# Redesigning a nanobody against an EfeO-type cupredoxin-like domain protein

The starting design is a 119-residue nanobody modelled against a bacterial EfeO-type cupredoxin-like domain-containing protein. All structures and binding effects described here come from computation, not from experiment.

Target: MIRIRRLTVLLGLLVVLSAGQASASHTGLLFGASSRVVITMSEWKFSPATITLPAGESVDLVLENKGTQSHVFMVYPAPKTPYKLASDWWEYALERTYFQGMGEIIVHRRYDFVVSGTRLAEVAVEPGKTVTLTFTPGKKGRFEIGCHLPTGRGSHYAAGMKGLLIVR

Starting nanobody: QVQLQESGGGLVQAGGSLRLSCAASGISLGGNMIAWYRQTPGKQRERIAIIFGANYKEYVDSVKGRFTISRDDAKNTMYLQMNSLIPEDTAVYYCNLYAPTPIGVEKFWGRGTQVTVSS

Co-folded model of the target and the binder:
């Protein structure tokens, strides 16, 4: 008999919030976030390359793709030694996602989705699109930001698409 | 509902060939990372072949030159052509898909198919 209670990607509860857009001043905060931080993606960079988020405070992290190709936003502890294969590095980043063990994260695309942080390993953003993450960073420290999409024998990361997240 | 179904496993003599298939339903394989893994008893699952998008492919050294990963978008099916099989290739073979969903990014696994290479 196959067990029905496998690890599910679906959250146990979908929190349906009546998202009245708070008329936050010029900051445009969502869901009561305390601050808003914007990072843009292009070929081949994150701008700014370093972002700082406050530990214990809800933030809106706005991911804008101003490039011509799809990009992913991944956050993870920097590995001690760079991986030789792009797929091994990508898998490391997925398995070590900063969001692991974090509670609910709201992913704002065309619609709002509530996901467990443990299930949020990379955030894809298509050309010309914006995705916003509303979450409360818990773990303090320094973490690598990367786009590990492969290109032929390389990756966007190898082309320079990397950055730094500081949580303090 | 996303489902992955492997087929084509079985018993083969060393030096022989098999072709594994992974049929997907509920999601398109195109544009997603799809991979073959294998697992021998007592060991961790090992990724052996990967395909992204159109044609980016990687293989571990132990299968390079003998195995070929491919995809048929019209059939929504991934394949693993396995040639020059050796007893060390005996394992359960799994297909794997990493795909975006409306709620995030999700990994999907097939149930596995046994490959046994006799000496």
């Amino acid at each position: 008999m196959i067990r029905i209670r496998r690890l599910t990607v679906l959250l146990g509860l979908l929190v349906v919030l009546s998202a009245g857009q708070a008329s936050a001043s010029h900051t445009g905060l969502l869901f009561g976030a305390s601050s808003r931080v914007v990072i843009t993606m292009s070929e081949w960079k994150f701008s700014p390359a370093t972002i700082t988020l406050p530990a214990g405070e809800s933030v809106d992290l706005v991911l804008e793709n101003k490039g011509t190709q799809s990009h992913v936003f991944m956050v993870y502890p920097a590995p001690k030694t760079p991986y030789k294969l792009a797929s091994d590095w990508w898998e490391y980043a997925l398995e070590r996602t900063y969001f692991q063990g974090m509670g609910e994260i709201i992913v704002h695309r065309r619609y709002d989705f509530v996901v467990s942080g443990t299930r949020l390993a990379e955030v894809a953003v298509e050309p010309g699109k914006t995705v916003t993450l509303t979450f409360t960073p818990g773990k303090k420290g320094r973490f690598e930001i990367g786009c590990h999409l492969p290109t032929g024998r390389g990756s966007h990361y190898a082309a320079g698409m990397k950055g730094l997240l500081i949580v303090r | 509902q996303v489902q992955l179904q492997e087929s084509g496993g079985g018993l083969v003599q060393a030096g022989g060939s098999l072709r594994l298939s992974c049929a997907a339903s509920g999601i398109s394989l195109g544009g997603n990372m799809i991979a073959w893994y294998r697992q021998t008893p007592g060991k961790q699952r090992e990724r052996i072949a990967i395909i992204f998008g159109a044609n980016y492919k990687e293989y571990v050294d132990s299968v390079k030159g003998r195995f070929t990963i491919s995809r048929d978008d019209a059939k929504n099916t991934m394949y693993l052509q396995m040639n020059s099989l050796i007893p060390e290739d005996t394992a359960v073979y799994y297909c794997n898909l990493y795909a975006p969903t409306p709620i995030g990014v999700e990994k999907f696994w097939g149930r596995g198919t046994q490959v046994t290479v006799s000496s």

Residues are numbered sequentially along each chain, not by an antibody scheme. The nanobody sits against a target helix, where its Met33 and Tyr98 pack on Trp90. Its framework residue Arg47 forms salt bridges with the helix's Asp88 and Glu91, and its Tyr37 hydrogen-bonds to Glu91. CDR2 meets a target loop at Pro150 and Gly152, while CDR3 reaches Phe113 and Val115 on a target strand.

Each trial alters the incumbent, the best design so far, and is compared with it.

## CDR3 between strand and helix

Trial 1 changes isoleucine 103 to leucine and glycine 104 to aspartate. The isoleucine packs on the target's Phe113 and Val115; the glycine has no steady partner. The pair is predicted to weaken binding and is dropped. No reliable pose emerges, so either the different branching or the loss of a flexible glycine could be responsible.

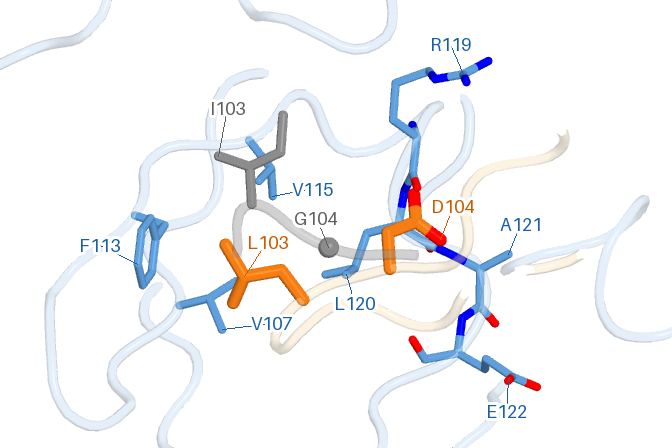
Isoleucine 103 to leucine and glycine 104 to aspartate, laid onto the earlier pose near Phe113 and Val115, with old side chains gray, new ones orange and target residues blue. Only one of the repeated predictions is pictured each time, with dashes for its possible hydrogen bonds; only those that persist from model to model count as bonds in the text.

Trial 2 changes tyrosine 98, which lies against the target's Trp90 and Leu94, to tryptophan, and proline 100, which has no lasting contact, to histidine. This is predicted to strengthen binding, and the variant becomes the incumbent. Trp98 extends the packing to the target's Glu91, while His100 meets Trp90 and hydrogen-bonds to Glu122. Elsewhere, binder Asp61 gains a salt bridge with target Lys84. Fuller coverage of the helix and the new polar links may all contribute.

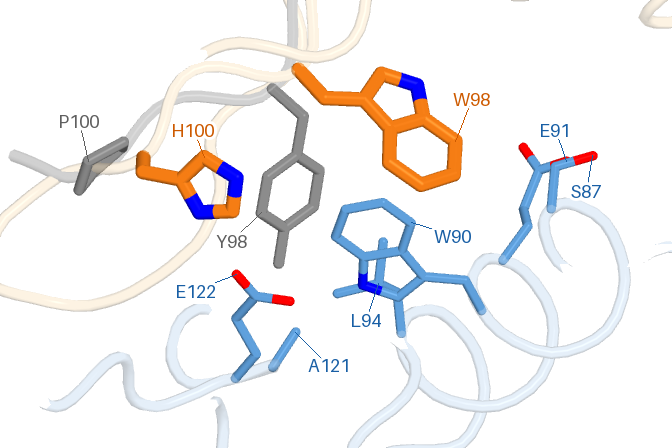
Tyrosine 98 to tryptophan and proline 100 to histidine, beside target Trp90, Glu91, Leu94 and Glu122.

Trial 3 changes histidine 100 to valine and isoleucine 103 to phenylalanine, replacing the partners of target Trp90 and Glu122, and of Phe113 and Val115, respectively. The predicted effect is strongly deleterious, so the incumbent stays. The variant has no trustworthy pose, but valine's side chain cannot hydrogen-bond, and phenylalanine may be too bulky.

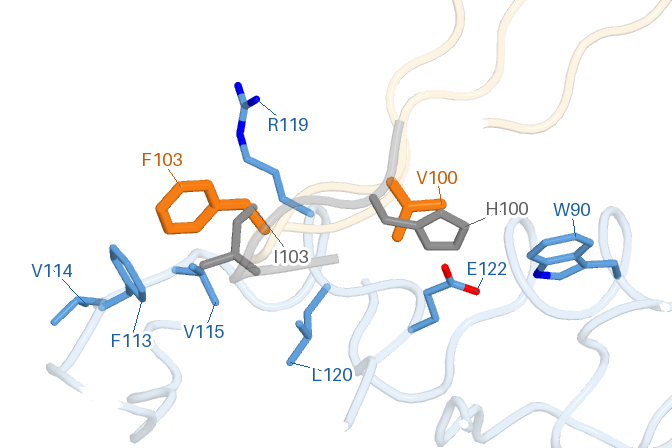
Histidine 100 to valine and isoleucine 103 to phenylalanine, with target Trp90, Phe113, Val115 and Glu122.

## The Trp90 helix and the Pro150 loop

Trial 4 changes isoleucine 50, a CDR2 residue resting on the target's Ser87, to glutamine. Binding is predicted to weaken, and the change is discarded. The model finds no dependable pose. A compact hydrophobic side chain probably fits here better than a flexible amide that needs hydrogen-bond partners.

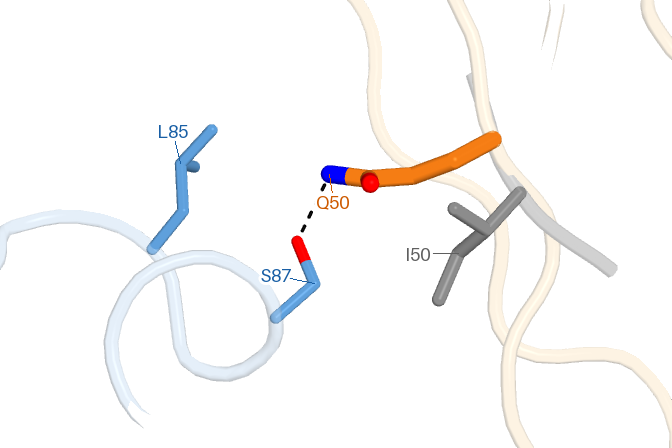
Isoleucine 50 to glutamine, near target Leu85 and Ser87.

Trial 5 changes phenylalanine 52 to alanine and valine 105 to aspartate. The ring contacts the target's Trp90 and Pro150, and the valine its Leu94 and Glu122. Together they are predicted to be deleterious, and neither is kept. The pose is uncertain, though alanine plausibly leaves a gap and aspartate may be repelled by Glu122.

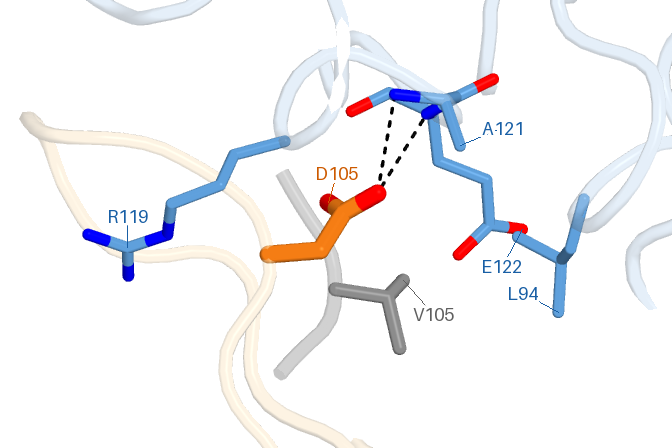
Valine 105 to aspartate, among target Leu94, Arg119, Ala121 and Glu122.

Trial 6 changes phenylalanine 52 to tryptophan, tryptophan 98 to phenylalanine and glycine 104 to threonine. On the target, the first touches Trp90 and Pro150, the second Trp90, Glu91 and Leu94, and the third only grazes Glu122. The combination is predicted to be beneficial, and all three carry forward. Trp52 adds the target's Leu149, Phe98 keeps only Trp90, and Thr104 brushes Arg119. Binder Tyr37 loses its hydrogen bond. The larger ring at 52 may bridge helix and loop better, but its share cannot be separated.

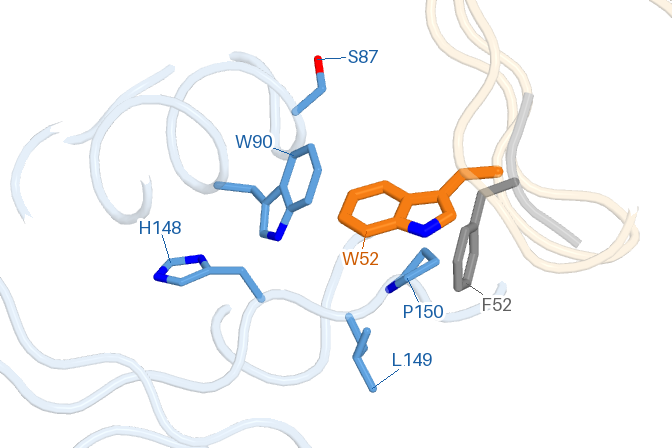
Phenylalanine 52 to tryptophan, with target Trp90, Leu149 and Pro150.

Trial 7 changes isoleucine 27, which has no stable contact, to glutamate, and tyrosine 56, which touches the target's Ala86, Pro150 and Gly154, to asparagine. The result is predicted to be neutral, and the incumbent stands. Glu27 finds no partner and Asn56 retains only Pro150. Binder Trp52 picks up target Ala86 and Ser87 and Tyr37 regains its hydrogen bond, perhaps offsetting the loss.

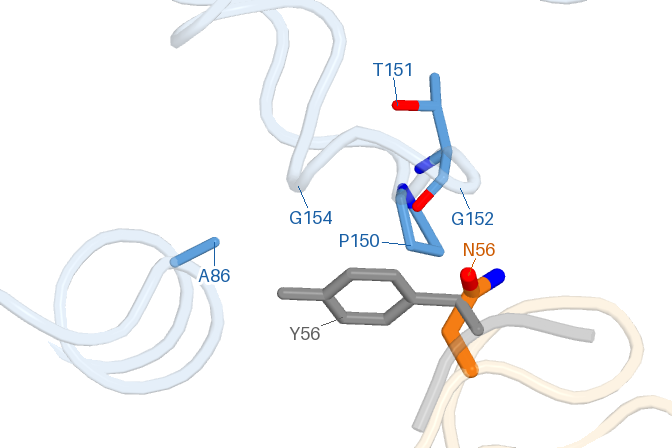
Tyrosine 56 to asparagine, near target Ala86, Pro150 and Gly154.

Trial 8 changes methionine 33, which leans on the target's Trp90, to tryptophan, and threonine 101, which has no steady partner, to valine. The model predicts weaker binding, so both are set aside. Trp33 reaches the target's Trp90 and Pro150, and Val101 remains unengaged. However, binder Trp52 loses Trp90 and Asp61 loses its salt bridge. The two binder tryptophans may compete for the same space.

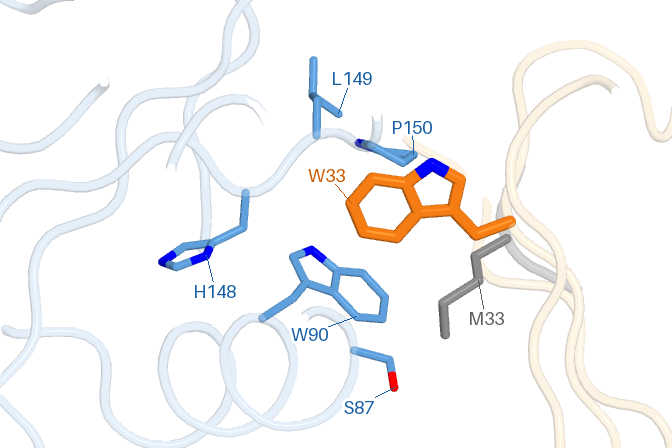
Methionine 33 to tryptophan, beside target Trp90 and Pro150.

Trial 9 changes isoleucine 50 to proline, tryptophan 52 to proline and proline 102 to glutamate. Ile50 touches the target's Ser87; Trp52 its Trp90, Leu149 and Pro150; and Pro102 its Phe113, with a backbone hydrogen bond to Arg109. Binding is predicted to weaken sharply, and the variant is dropped. Pro50 still meets Ser87, but Pro52 keeps only Pro150. Glu102 retains the backbone bond and packs on Arg109 instead of Phe113. Lost aromatic packing and a proline-strained CDR2 are likely causes.

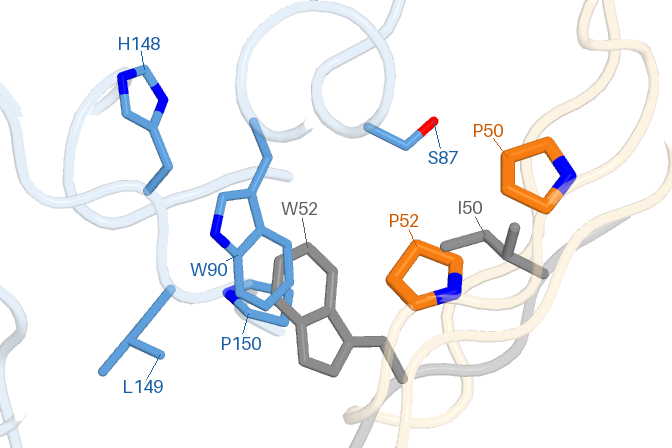
Isoleucine 50 and tryptophan 52 each changed to proline, with target Ser87, Trp90, Leu149 and Pro150.

Trial 10 changes methionine 33, on the target's Trp90, to proline, and proline 102, on its Phe113 and Arg109, to arginine. The pair is predicted to strengthen binding and enters the incumbent. Pro33 keeps Trp90, while Arg102 only skims Arg109. The pose shifts: binder Tyr37 again hydrogen-bonds to target Glu91, and Trp52 gains Ala86 and Ser87, though some other packing is lost. The new residues' own contacts do not explain the gain; the reseating might.

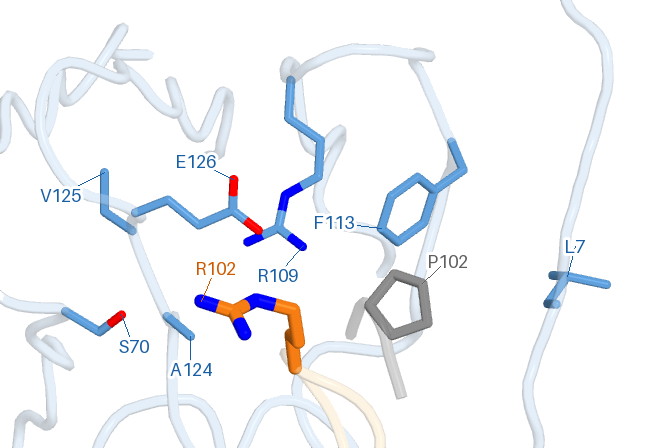
Proline 102 to arginine, near target Arg109 and Phe113.

Trial 11 changes tryptophan 52 to phenylalanine and valine 105 to proline. The tryptophan covers the target's Ala86, Ser87, Trp90 and Pro150, and the valine its Leu94 and Ala121. This is predicted to be deleterious and is not adopted. Phe52 keeps the same partners, but Pro105 only grazes the target's Gly12 and Arg119. The pose moves, costing binder Tyr37 and Arg47 hydrogen bonds to the helix. Proline is the likelier culprit, though it is not tested alone.

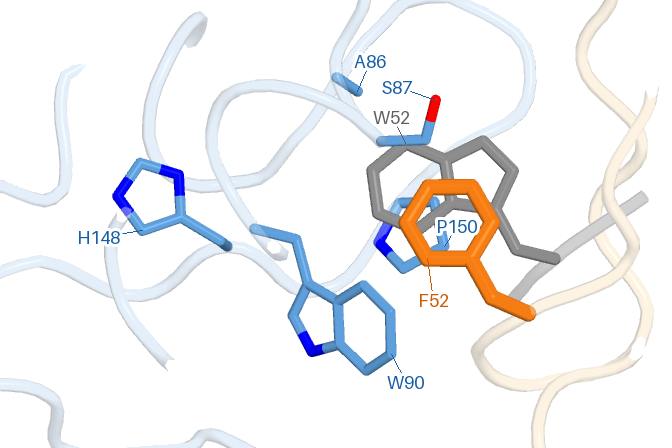
Tryptophan 52 to phenylalanine, among target Ala86, Ser87, Trp90 and Pro150.

## Around Arg119, Ala121 and Glu122

Trial 12 changes isoleucine 50, on the target's Ser87, to proline, and threonine 104, on its Arg119, to valine. Much weaker binding is predicted, and the incumbent remains. Pro50 keeps Ser87, Val104 hardly reaches Arg119, and binder Asp61 loses its salt bridge as the pose shifts. These modest losses do not fully explain the drop. Proline 50, shared with trial 9, may distort the backbone.

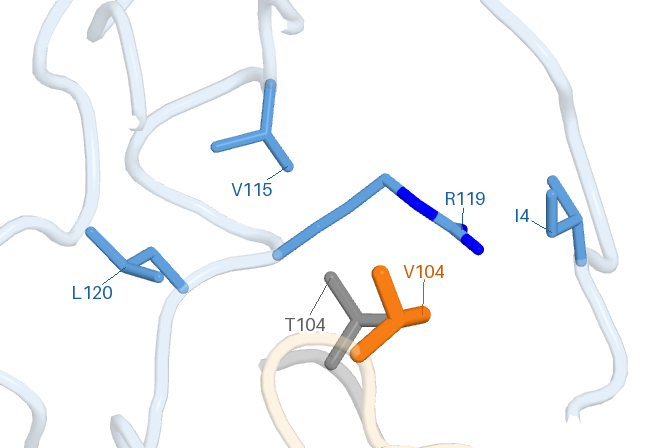
Threonine 104 to valine, near target Val115, Arg119 and Leu120.

Trial 13 changes isoleucine 103 to valine. In the current pose, the isoleucine packs on the target's Val107 and Val123 and forms backbone-to-backbone hydrogen bonds with Ala121 and Glu122. The change is predicted to be beneficial and is kept. The pose adjusts, and Val103 preserves those bonds while nestling among the target's Phe113, Val115, Leu120 and Val123. Valine is also β-branched, suiting an extended backbone, and being one carbon smaller probably lets it fit this hydrophobic pocket better.

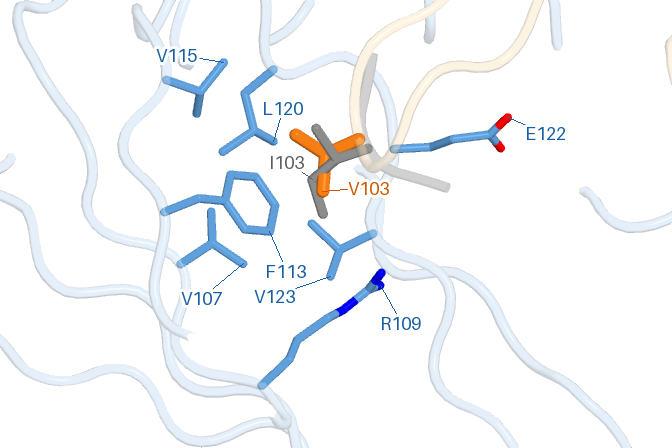
Isoleucine 103 to valine, surrounded by target Phe113, Val115, Leu120 and Val123.

Trial 14 changes phenylalanine 98 to lysine and valine 105 to methionine. Phe98 now touches the target's Trp90, Glu91 and Leu94, and Val105 its Leu94, Ala121 and Glu122. The pair is predicted to weaken binding greatly and is discarded. Lys98 forms a salt bridge with Glu91, and Met105 packs on Trp90 and Leu94. In the shifted pose, however, binder Val103 loses its backbone bonds and its contact with target Leu120. Added charge pairing apparently cannot replace that anchor.

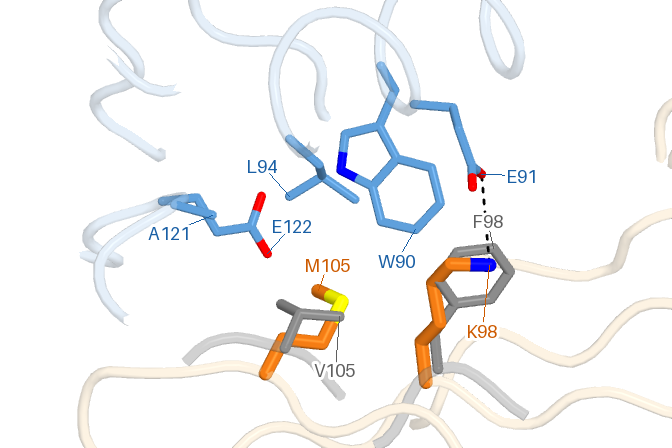
Phenylalanine 98 to lysine and valine 105 to methionine, with target Trp90, Glu91, Leu94 and Glu122.

Trial 15 changes arginine 102, now against the target's Phe113, to lysine, and valine 105, against its Leu94, Ala121 and Glu122, to proline. The prediction is strongly deleterious, leaving the incumbent in place. The pose shifts, Lys102 has no steady contact, and Pro105 scarcely touches Ala121 and Glu122. Binder Val103 again loses its backbone bonds, suggesting that its neighbours help hold it in register.

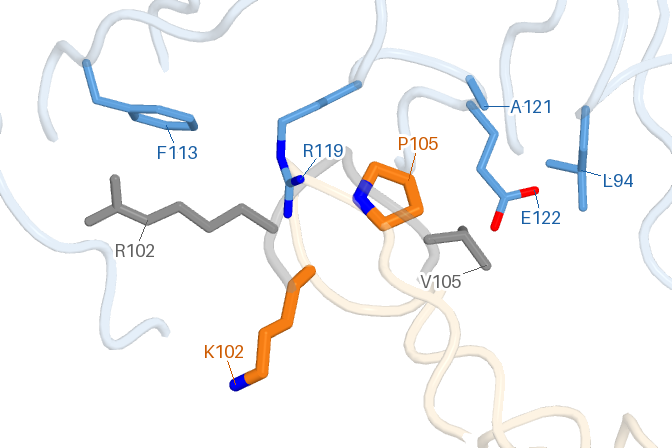
Arginine 102 to lysine and valine 105 to proline, near target Leu94, Phe113, Ala121 and Glu122.

## CDR2 and CDR1 beside the helix

Trial 16 changes isoleucine 50 to serine and tryptophan 52 to asparagine. Both contact the target's Ser87 and Trp90, and the tryptophan also meets Ala86 and Pro150. Binding is predicted to be far weaker, and neither change survives. No convincing pose is found; smaller polar side chains presumably cannot supply the same hydrophobic cover.

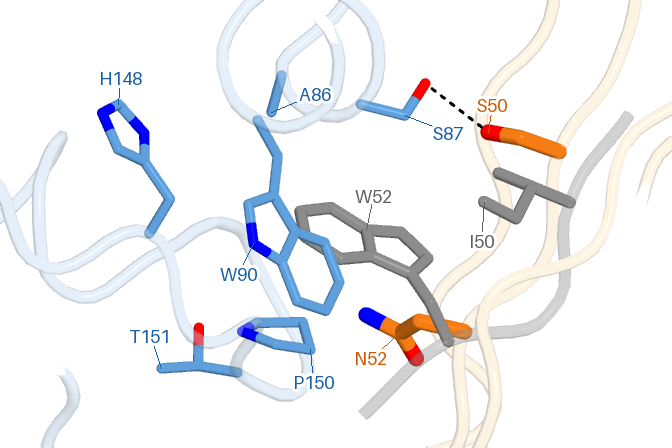
Isoleucine 50 to serine and tryptophan 52 to asparagine, with target Ala86, Ser87, Trp90 and Pro150.

Trial 17 changes asparagine 32, a CDR1 residue without a steady target contact, to aspartate. This is predicted to be neutral, so the incumbent is retained. Asp32 also lacks a partner, which probably explains the tolerance, although the pose shifts and binder Tyr37, Arg47 and Trp52 each lose some contact with the helix.

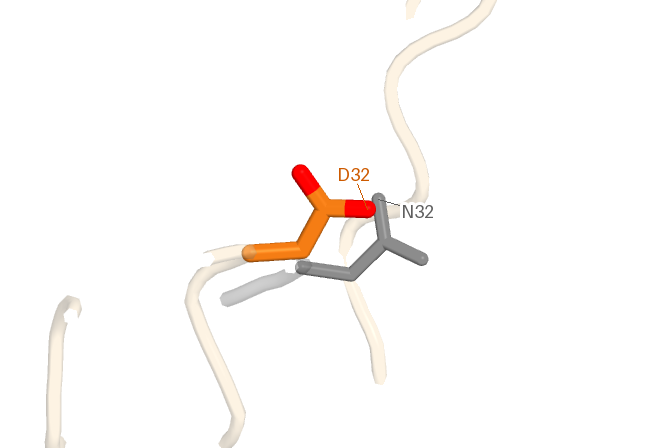
Asparagine 32 to aspartate, with no target residue close enough to be drawn.

## The resulting interface

The best design comes from trial 13 and carries Pro33, Trp52, Phe98, His100, Arg102, Val103 and Thr104. It is predicted to bind far more strongly than the start, with a confidently modelled interface.

Final nanobody: QVQLQESGGGLVQAGGSLRLSCAASGISLGGNPIAWYRQTPGKQRERIAIIWGANYKEYVDSVKGRFTISRDDAKNTMYLQMNSLIPEDTAVYYCNLFAHTRVTVEKFWGRGTQVTVSS

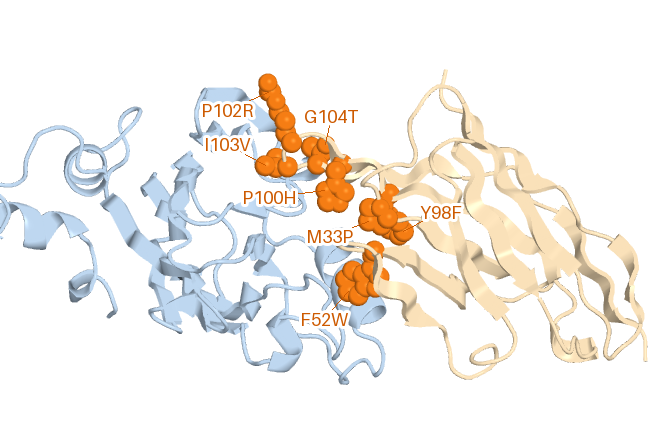
The final complex, with the target pale blue, the binder pale orange and the side chains that differ from the start as orange spheres.

## What this target wants

The predictions favor hydrophobic cover around the target's Trp90: compact Pro33 and Ile50, a large aromatic at 52 that also reaches target Pro150, and an aromatic at 98 extending to target Leu94. Polar binder residues border this patch. Tyr37, Arg47 and Lys107 engage target Glu91, Arg47 also pairs with Asp88 and Lys107 with Glu95, and Glu58 hydrogen-bonds to Ala86 and Ser87.

In CDR3, they favor a small β-branched residue at 103, filling the target's pocket at Phe113, Val115, Leu120 and Val123 while its backbone pairs with Ala121 and Glu122. Valine at 105 and a hydrogen-bonding histidine at 100 flank this anchor.

They disfavor polar residues or proline at 50, small residues at 52, tryptophan at 33, larger side chains at 103, and aspartate, proline or methionine at 105. Most of these warnings come from combined changes and are therefore tentative. Across the trials, preserving the hydrophobic fit and backbone pairing appears to matter more than adding a salt bridge.